A nanobody against an addiction module antidote protein

The binder covers a mostly helical surface of an addiction module antidote protein from Gammaproteobacteria, where aromatic and aliphatic side chains lie alongside several acidic ones. Every structure and binding outcome described here comes from computational prediction, with nothing measured.

Target: MTKVNAKRVNEITGDYEAWLISHLKNKKAALAHLQVALDEYQQDGDREAFMLSLRHVAIAQGGIAHLANETHLNRENLYRLLSGKGNPTLETLTTILRGMGMRIKLAVA

Starting nanobody: DVQLVESGGGLVQAGGSLRLSCAASGFDFKNSLLYWGRQAPGKGREWVSFIYSPFDDGAYASSVKGRFTISRDNAKNTLYLQMNNLKPEDTALYYCAKAKVHAGGSSVDSWGQGTQVTVSS

Folding the sequences together gives this model.
């Protein structure tokens, strides 16, 4: 696949993002979404994209500030991580997921 | 390799209906973000409708809401767009696309070549 023009891709980003966040309030759907996003990350290595998916779930599940309170993580650090620019440690990632009521399980590839 | 092949376009009078199909292969169709877009002559591309597997419903651009219905058949790896009450302004090249689910700026992976829909008054 050739790289697609970023301007054309952005034509749907805002509308999809709003739709997605509204649907991610359902926790079962949020889990399913993160599983798809993690699979995409494992295929393409795009950490920023995966962190953005975590951001969307955090927003939908009560907000980033709420997640920071639930996990006892520094609020500014959590916002930076979920902006898509961060590279969390394994400890931080598992803490975020636990705050969302989730845990990591492995499957045979 | 990802393939997306659209069909079902044609010439139709205003008020009419068409059903577009997008035959897909080379990726996990069931767990993908899929959408229909269109490009009218001399205009930019715009999204029309999308569907995403964790959820049961589709989403629609305001210009087509209530007239178009997106659906999929996971057994046939086929995406559909039912277009009713067509208007001349719906005239465009219609294409299906596969996108990554993160909603970032580089999310579109693949596009089909498109099928022409022409709505005469």
């Amino acid at each position: 696949m050739t790289k697609v023009n970023a301007k054309r891709v952005n034509e749907i980003t805002g509308d999809y993002e709003a739709w997605l966040i509204s649907h991610l309030k359902n926790k079962k759907a949020a889990l399913a979404h993160l599983q798809v996003a993690l699979d995409e990350y494992q295929q393409d290595g795009d950490r920023e994209a995966f962190m953005l998916s975590l951001r969307h779930v955090a927003i939908a599940q009560g907000g980033i500030a709420h997640l920071a309170n639930e996990t006892h993580l520094n609020r500014e650090n959590l916002y930076r991580l979920l902006s898509g620019k961060g590279n969390p440690t394994l400890e931080t990632l598992t803490t975020i997921l636990r705050g969302m009521g989730m845990r990591i399980k492995l499957a045979v590839a | 390799d990802v393939q997306l092949v659209e069909s079902g376009g044609g010439l139709v009078q205003a008020g009419g209906s068409l059903r577009l199909s997008c035959a897909a292969s080379g990726f996990d169709f069931k767990n993908s973000l899929l959408y229909w877009g269109r490009q009218a002559p001399g205009k930019g591309r715009e999204w029309v409708s999308f569907i995403y597997s964790p959820f049961d419903d589709g989403a629609y651009a305001s210009s087509v809401k209530g007239r178009f219905t997106i659906s999929r058949d996971n057994a046939k790896n086929t995406l559909y767009l039912q277009m009713n009450n067509l208007k001349p302004e719906d005239t465009a090249l219609y294409y299906c696309a596969k996108a990554k689910v993160h909603a970032g700026g580089s999310s579109v992976d693949s596009w089909g070549q498109g099928t022409q829909v022409t709505v005469s008054s």

Numbering runs sequentially along each chain and follows no antibody scheme. Each step is made from, and compared with, the best design so far, called the reference.

Step 1 is V108I in the binder's CDR3, where Val108 rests against target Val9. The replacement is expected to help, and it enters the reference. Ile108 has no lasting contact with the target, so the contacts leave the gain unexplained.

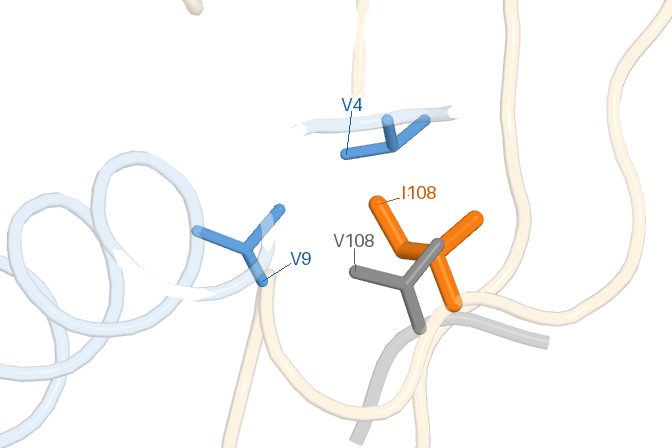
V108I is shown with the old side chain in gray, the new one in orange, and target Val4 and Val9 in blue. Each close-up shows one of several predicted models, with close polar atoms joined by dashes; the discussion ignores those that don't recur across predictions.

Step 2 is Y52L in CDR2. Tyr52 lies against target Trp19, Leu20 and His33, and hydrogen-bonds to that histidine. This is expected to hurt badly, and the tyrosine stays. Leu52 touches target Tyr16 and Trp19, while binder Val101 loses its hold on target Glu40. Leucine has neither ring nor hydroxyl, and probably cannot span the site as tyrosine does.

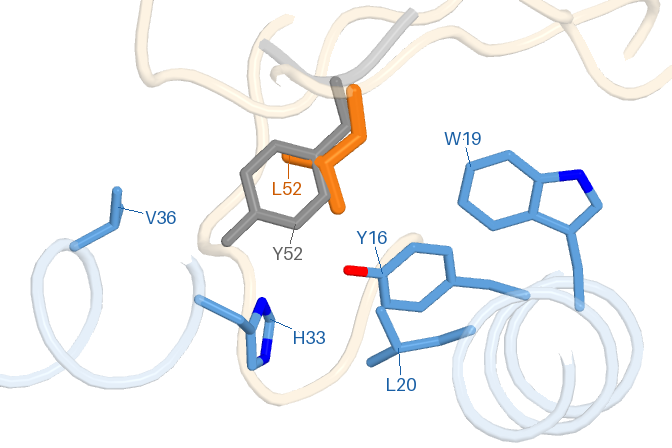
Y52L is shown among target Tyr16, Trp19, Leu20, His33 and Val36.

Step 3 combines L33R/P54Y. Leu33 in CDR1 contacts target Tyr16, and Pro54 in CDR2 contacts target Ala32. The pair is expected to hurt severely and is dropped. No reliable binding arrangement emerges, so there are no new contacts to read. A charge in a nonpolar site or a bulky ring in a tight one could be responsible, but the two cannot be separated.

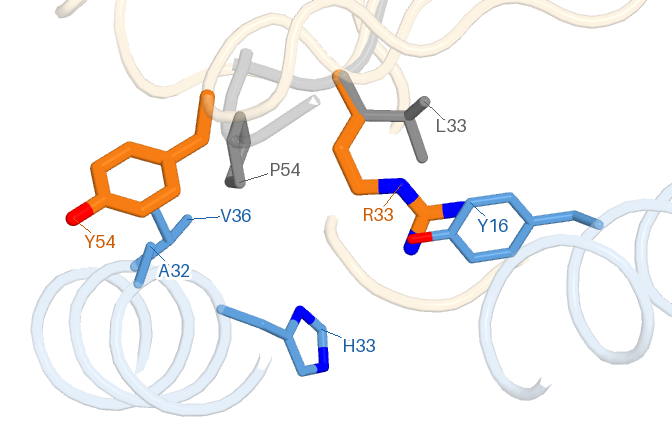
L33R/P54Y is overlaid on the earlier design's pose, with target Tyr16, Ala32, His33 and Val36.

Step 4 makes A103H in CDR3, where Ala103 only grazes target Thr13 and Tyr16. Histidine is expected to hurt, leaving the reference unchanged. His103 settles against target Ala49, and accommodating the larger side chain may cost the loop more than this contact returns.

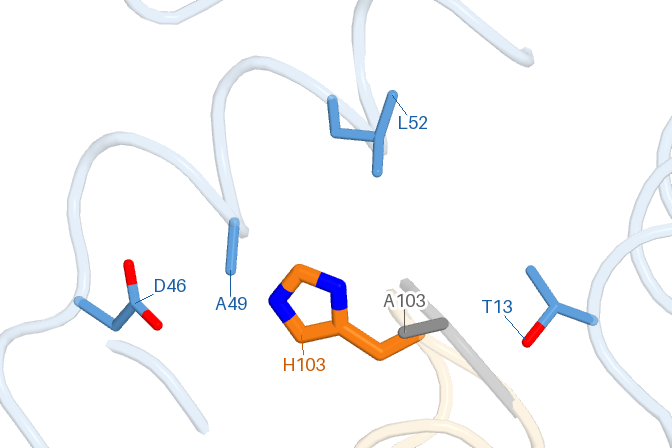
A103H appears with target Thr13, Asp46, Ala49 and Leu52.

Step 5 is S53G/P54V in CDR2. Ser53 has no regular partner on the target, and Pro54 sits on target Ala32. Together the replacements are expected to help, and both are carried forward. Gly53 also has no partner, and Val54 keeps the Ala32 contact. Nearby, binder Asp57 shifts its packing from target His23 to Trp19, the backbone of binder Gly58 hydrogen-bonds to Trp19, and binder Ala59 leaves it. A more flexible loop may settle better around the tryptophan, though this step alone credits neither replacement.

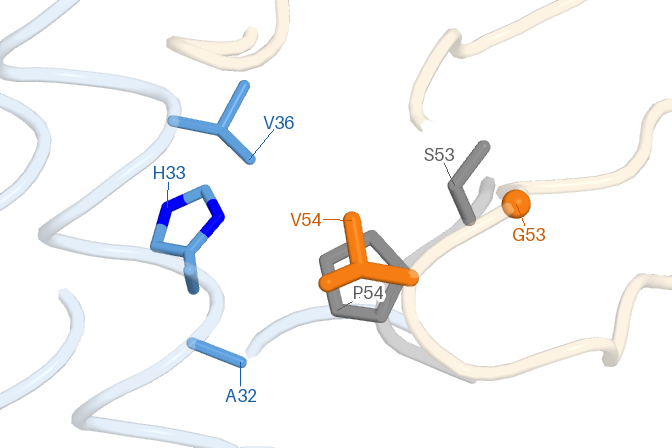
S53G/P54V is drawn beside target Ala32, His33 and Val36.

Step 6 is Y52H. In the current reference, binder Tyr52 touches target Tyr16, Trp19, Leu20 and His33, with a hydrogen bond to His33. The change is expected to hurt greatly and is discarded. His52 retains that bond and the Tyr16 and Trp19 contacts, but no longer packs against Leu20 or His33, and the binder shifts. The hydrogen bond alone seems insufficient without tyrosine's larger ring.

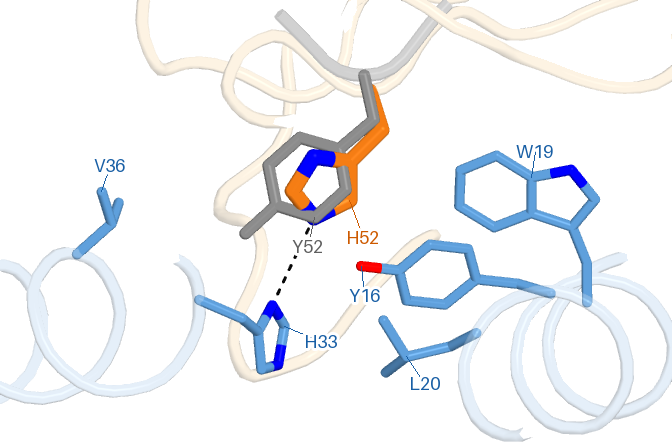
Y52H is shown with target Tyr16, Trp19, Leu20, His33 and Val36.

Step 7 pairs F50I/S107N. Phe50 in CDR2 lies against target Tyr16 and Trp19, while Ser107 in CDR3 brushes target Thr13. The combination is expected to hurt, so neither is kept. Ile50 holds Tyr16 but loses Trp19, which binder Ala59 now touches, and Asn107 makes no persistent contact. Lost aromatic packing is a plausible cause, although the asparagine may contribute.

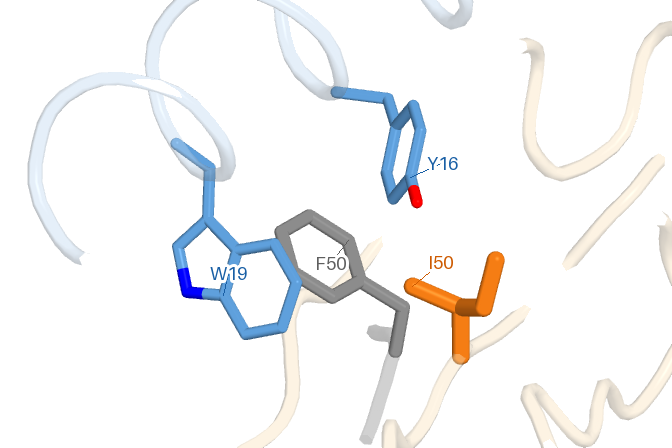
F50I is shown against target Tyr16 and Trp19.

Step 8 is H102K in CDR3, where His102 leans on target Ala49. Lysine here is expected to hurt, and the histidine remains. Lys102 keeps Ala49 and adds a salt bridge to target Asp46, while binder Ala103 loses target Tyr16 and Glu17. An exposed salt bridge competes with water and may not repay the packing lost next door.

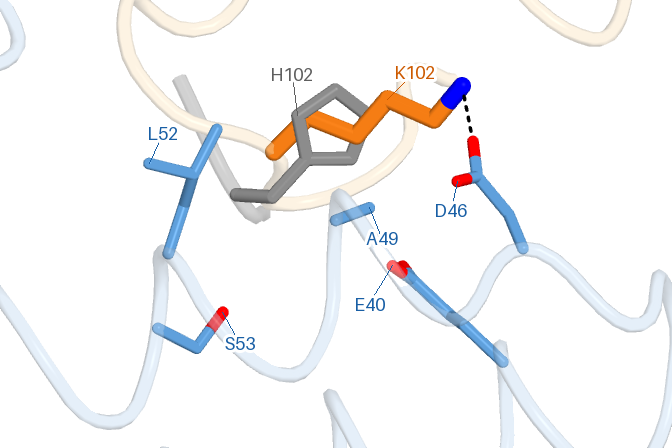
H102K appears with target Glu40, Asp46, Ala49, Leu52 and Ser53.

Step 9, L33V, shortens the CDR1 side chain that meets target Tyr16. It is expected to make little difference and is not adopted. Val33 still reaches Tyr16 as the binder repositions. Binder Lys100 gains a salt bridge to target Asp46 while binder Ala103 leaves target Tyr16 and Glu17, changes that may offset each other.

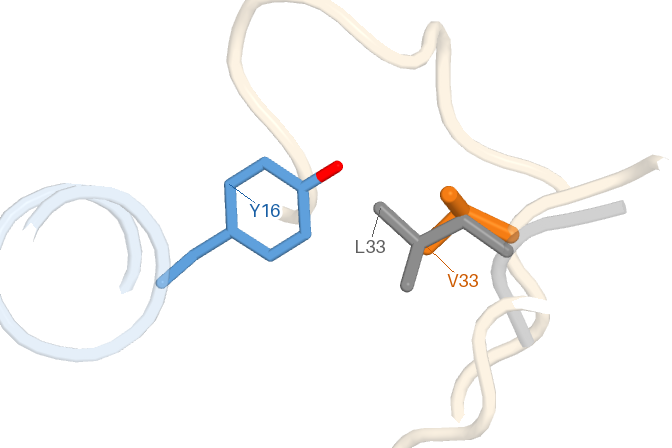
L33V is drawn next to target Tyr16.

Step 10 is K100T in CDR3. Lys100 lies along target Glu40 and forms a salt bridge with target Asp44. Predicted binding is essentially unchanged, and the reference stands. Thr100 keeps the Glu40 contact in a shifted pose but has no salt bridge, suggesting that this charge pair adds little overall.

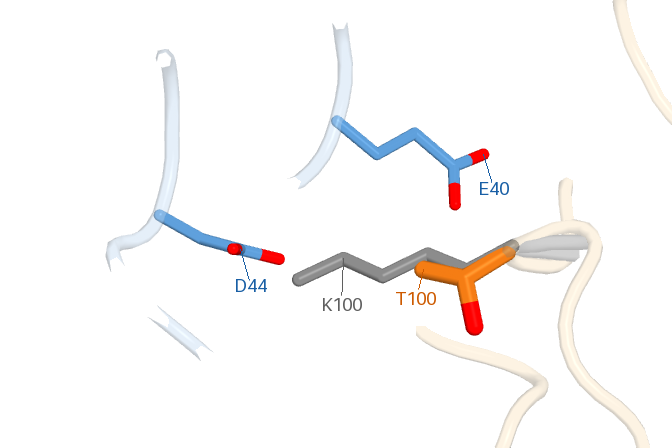
K100T is shown with target Glu40 and Asp44.

Step 11, V54P, restores the original proline where binder Val54 contacts target Ala32. This is expected neither to help nor to hurt, so valine stays. Pro54 only skims target Ala32 and Val36, and binder Tyr52 loses packing against target Leu20 and His33. Since Gly53 does about as well with either neighbour, S53G probably supplies most of the gain in step 5.

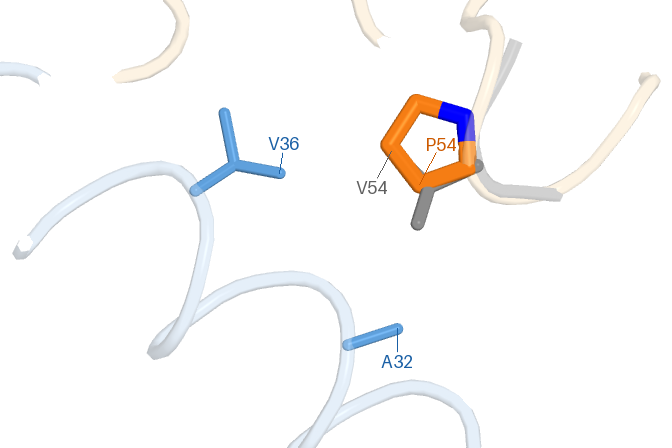
V54P appears beside target Ala32 and Val36.

Step 12 is G58D in CDR2, where the Gly58 backbone hydrogen-bonds to target Trp19. Aspartate is expected to help, and this design becomes the reference. Asp58 loses that bond and only brushes Trp19, but the pose changes. Binder Phe55 reaches target Leu24, binder Asp57 rests on target His23, and binder Lys100 pairs with target Asp46, while binder Tyr52 and Ala103 give up some packing. The benefit probably comes from this reseating more than from any contact of the aspartate itself.

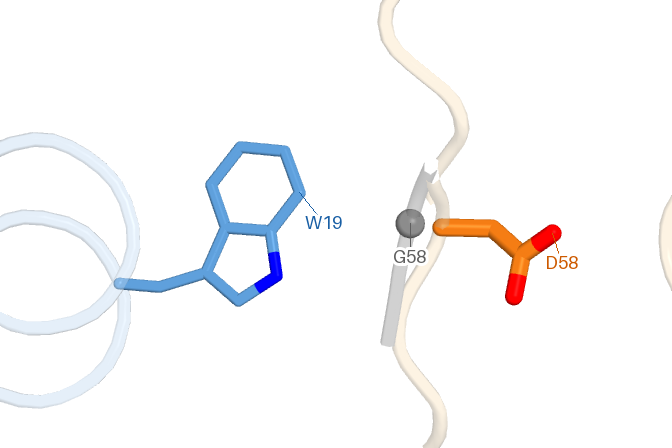
G58D is drawn with target Trp19.

Step 13 makes A103F, at a CDR3 alanine now in faint contact with target Tyr16. It is expected to hurt substantially and is set aside. Phe103 packs against target Thr13 and Leu52 and makes a backbone hydrogen bond to Thr13, but the binder moves and its His102 loses Leu52. Taken with step 4, this suggests that bulky rings disturb the loop here even when they find contacts.

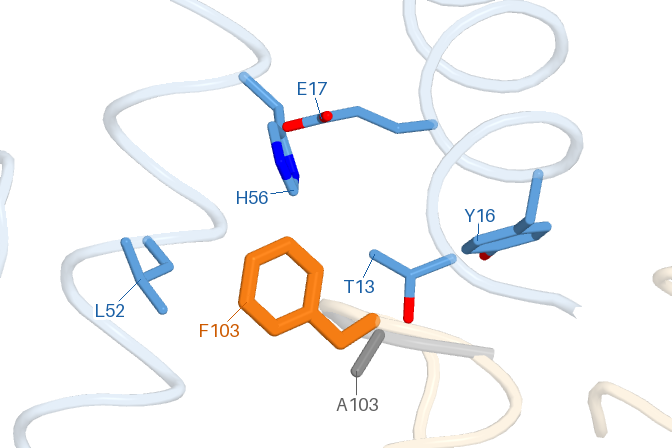
A103F is shown among target Thr13, Tyr16, Glu17, Leu52 and His56.

Step 14 is Y52N. Binder Tyr52 now contacts target Trp19 and His33, still hydrogen-bonding to the latter. Asparagine is expected to hurt heavily, and the reference holds. Asn52 touches Trp19 and bonds to target Tyr16 instead, while the pose shifts and binder Val101 loses target Val36 and Ala37. Again, a shorter side chain seems unable to fill the space between Trp19 and His33.

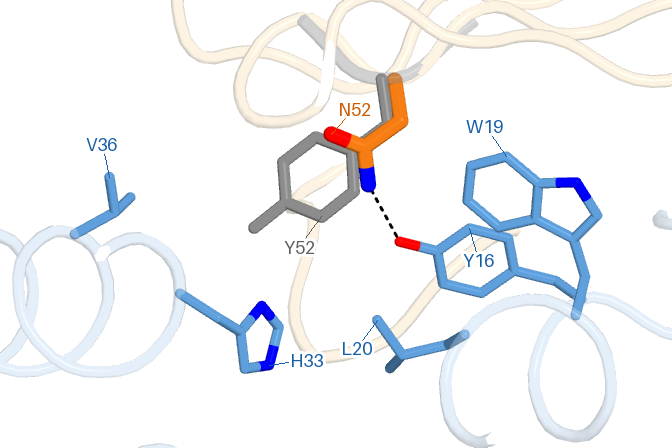
Y52N appears with target Tyr16, Trp19, Leu20, His33 and Val36.

Step 15 combines A99H/H102Y in CDR3. Ala99 just reaches target Glu40, and His102 lies on target Ala49 and Leu52. The pair is expected to hurt a great deal and is not kept. His99 contacts target Ile12, Tyr102 retains both of histidine's partners, and binder Tyr35 and Trp47 gain contacts with target Ile12 and Asp15, respectively. These contacts do not explain the loss, and neither replacement can be singled out.

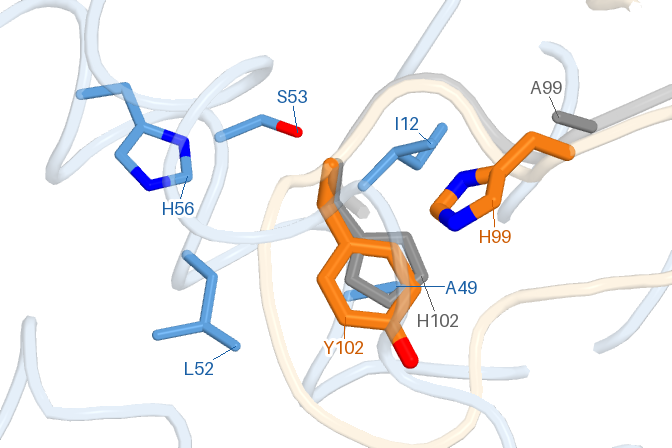
A99H/H102Y is drawn with target Ile12, Ala49, Leu52, Ser53 and His56.

Step 16 is S107R, at a CDR3 serine with no stable target contact in this reference. No appreciable change is expected, and serine stays. Arg107 also finds no partner, which probably explains the tolerance, although binder Asp109 now sits near the like charges of target Glu40 and Asp44.

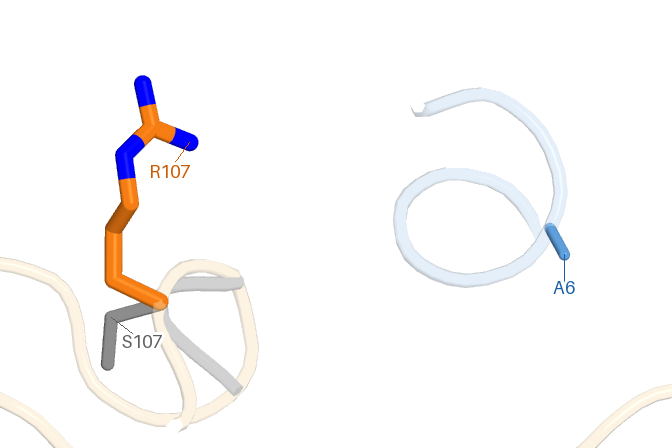
S107R is shown with target Ala6.

Step 17 makes S106L in CDR3, where Ser106 lightly touches target Thr13. The replacement is expected to hurt sharply and is dropped. Leu106 only grazes target Asn10 and Tyr16, and binder His102 loses target Leu52. The larger, nonpolar side chain may distort the loop without finding a pocket.

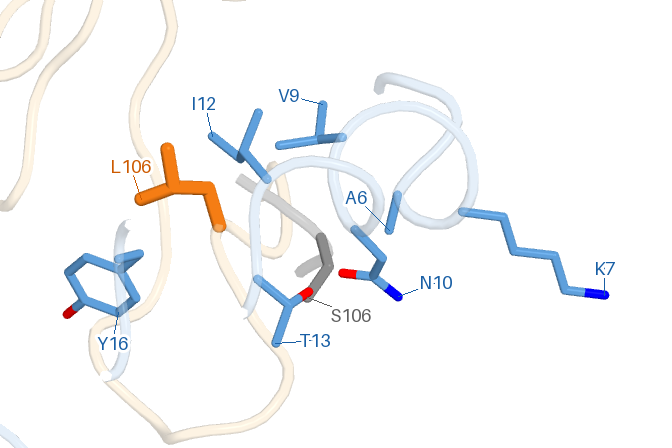
S106L appears with target residues including Asn10, Thr13 and Tyr16.

Step 18 is L33I, at the CDR1 leucine resting on target Tyr16. Isoleucine is expected to hurt badly, so leucine remains. Ile33 still meets Tyr16, but the binder shifts and its Asp57 stops packing against target His23. Branching near the backbone cannot be the whole reason, since valine is tolerated in an earlier reference. Isoleucine's particular shape may fit poorly, though the contacts do not settle this.

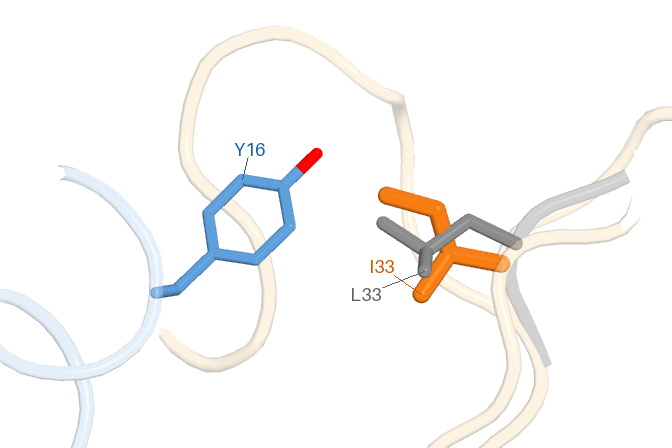
L33I is drawn beside target Tyr16.

The best design overall carries S53G/P54V/G58D/V108I. It is predicted to bind far better than the start, and its interface is modelled with confidence.

Final nanobody: DVQLVESGGGLVQAGGSLRLSCAASGFDFKNSLLYWGRQAPGKGREWVSFIYGVFDDDAYASSVKGRFTISRDNAKNTLYLQMNNLKPEDTALYYCAKAKVHAGGSSIDSWGQGTQVTVSS

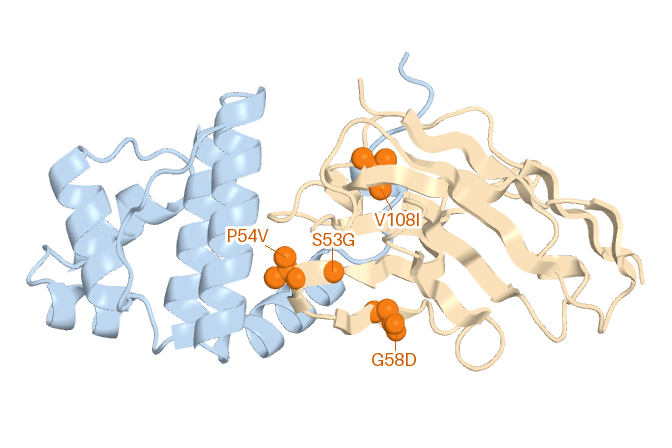
The whole final complex is shown with the target in pale blue, the binder in pale orange, and side chains that differ from the start as orange spheres.

For this target, the predictions favor an aromatic CDR2 face. Binder Tyr52 is the clearest requirement, spanning target Trp19 and His33 with its ring and a hydrogen bond. Beside it, binder Phe50 covers target Tyr16 and Trp19, and binder Phe55, never varied, fills the patch around target Leu20, Leu24 and Ala29. Binder position 33 suits leucine against target Tyr16, with valine tolerated. In CDR3, Val101, also never varied, lies along the target helix from His33 to Glu40 and makes backbone hydrogen bonds, while His102 covers target Ala49 and Leu52. Binder Gly53, Asp58 and Ile108 are favored despite little direct contact, perhaps through loop shape and seating.

The predictions favor keeping binder positions 103 and 106 small, and avoiding shorter side chains at 52, isoleucine at 33 and lysine at 102. Salt bridges to the target's acidic edge appear to count for less than preserving the aromatic and nonpolar fit.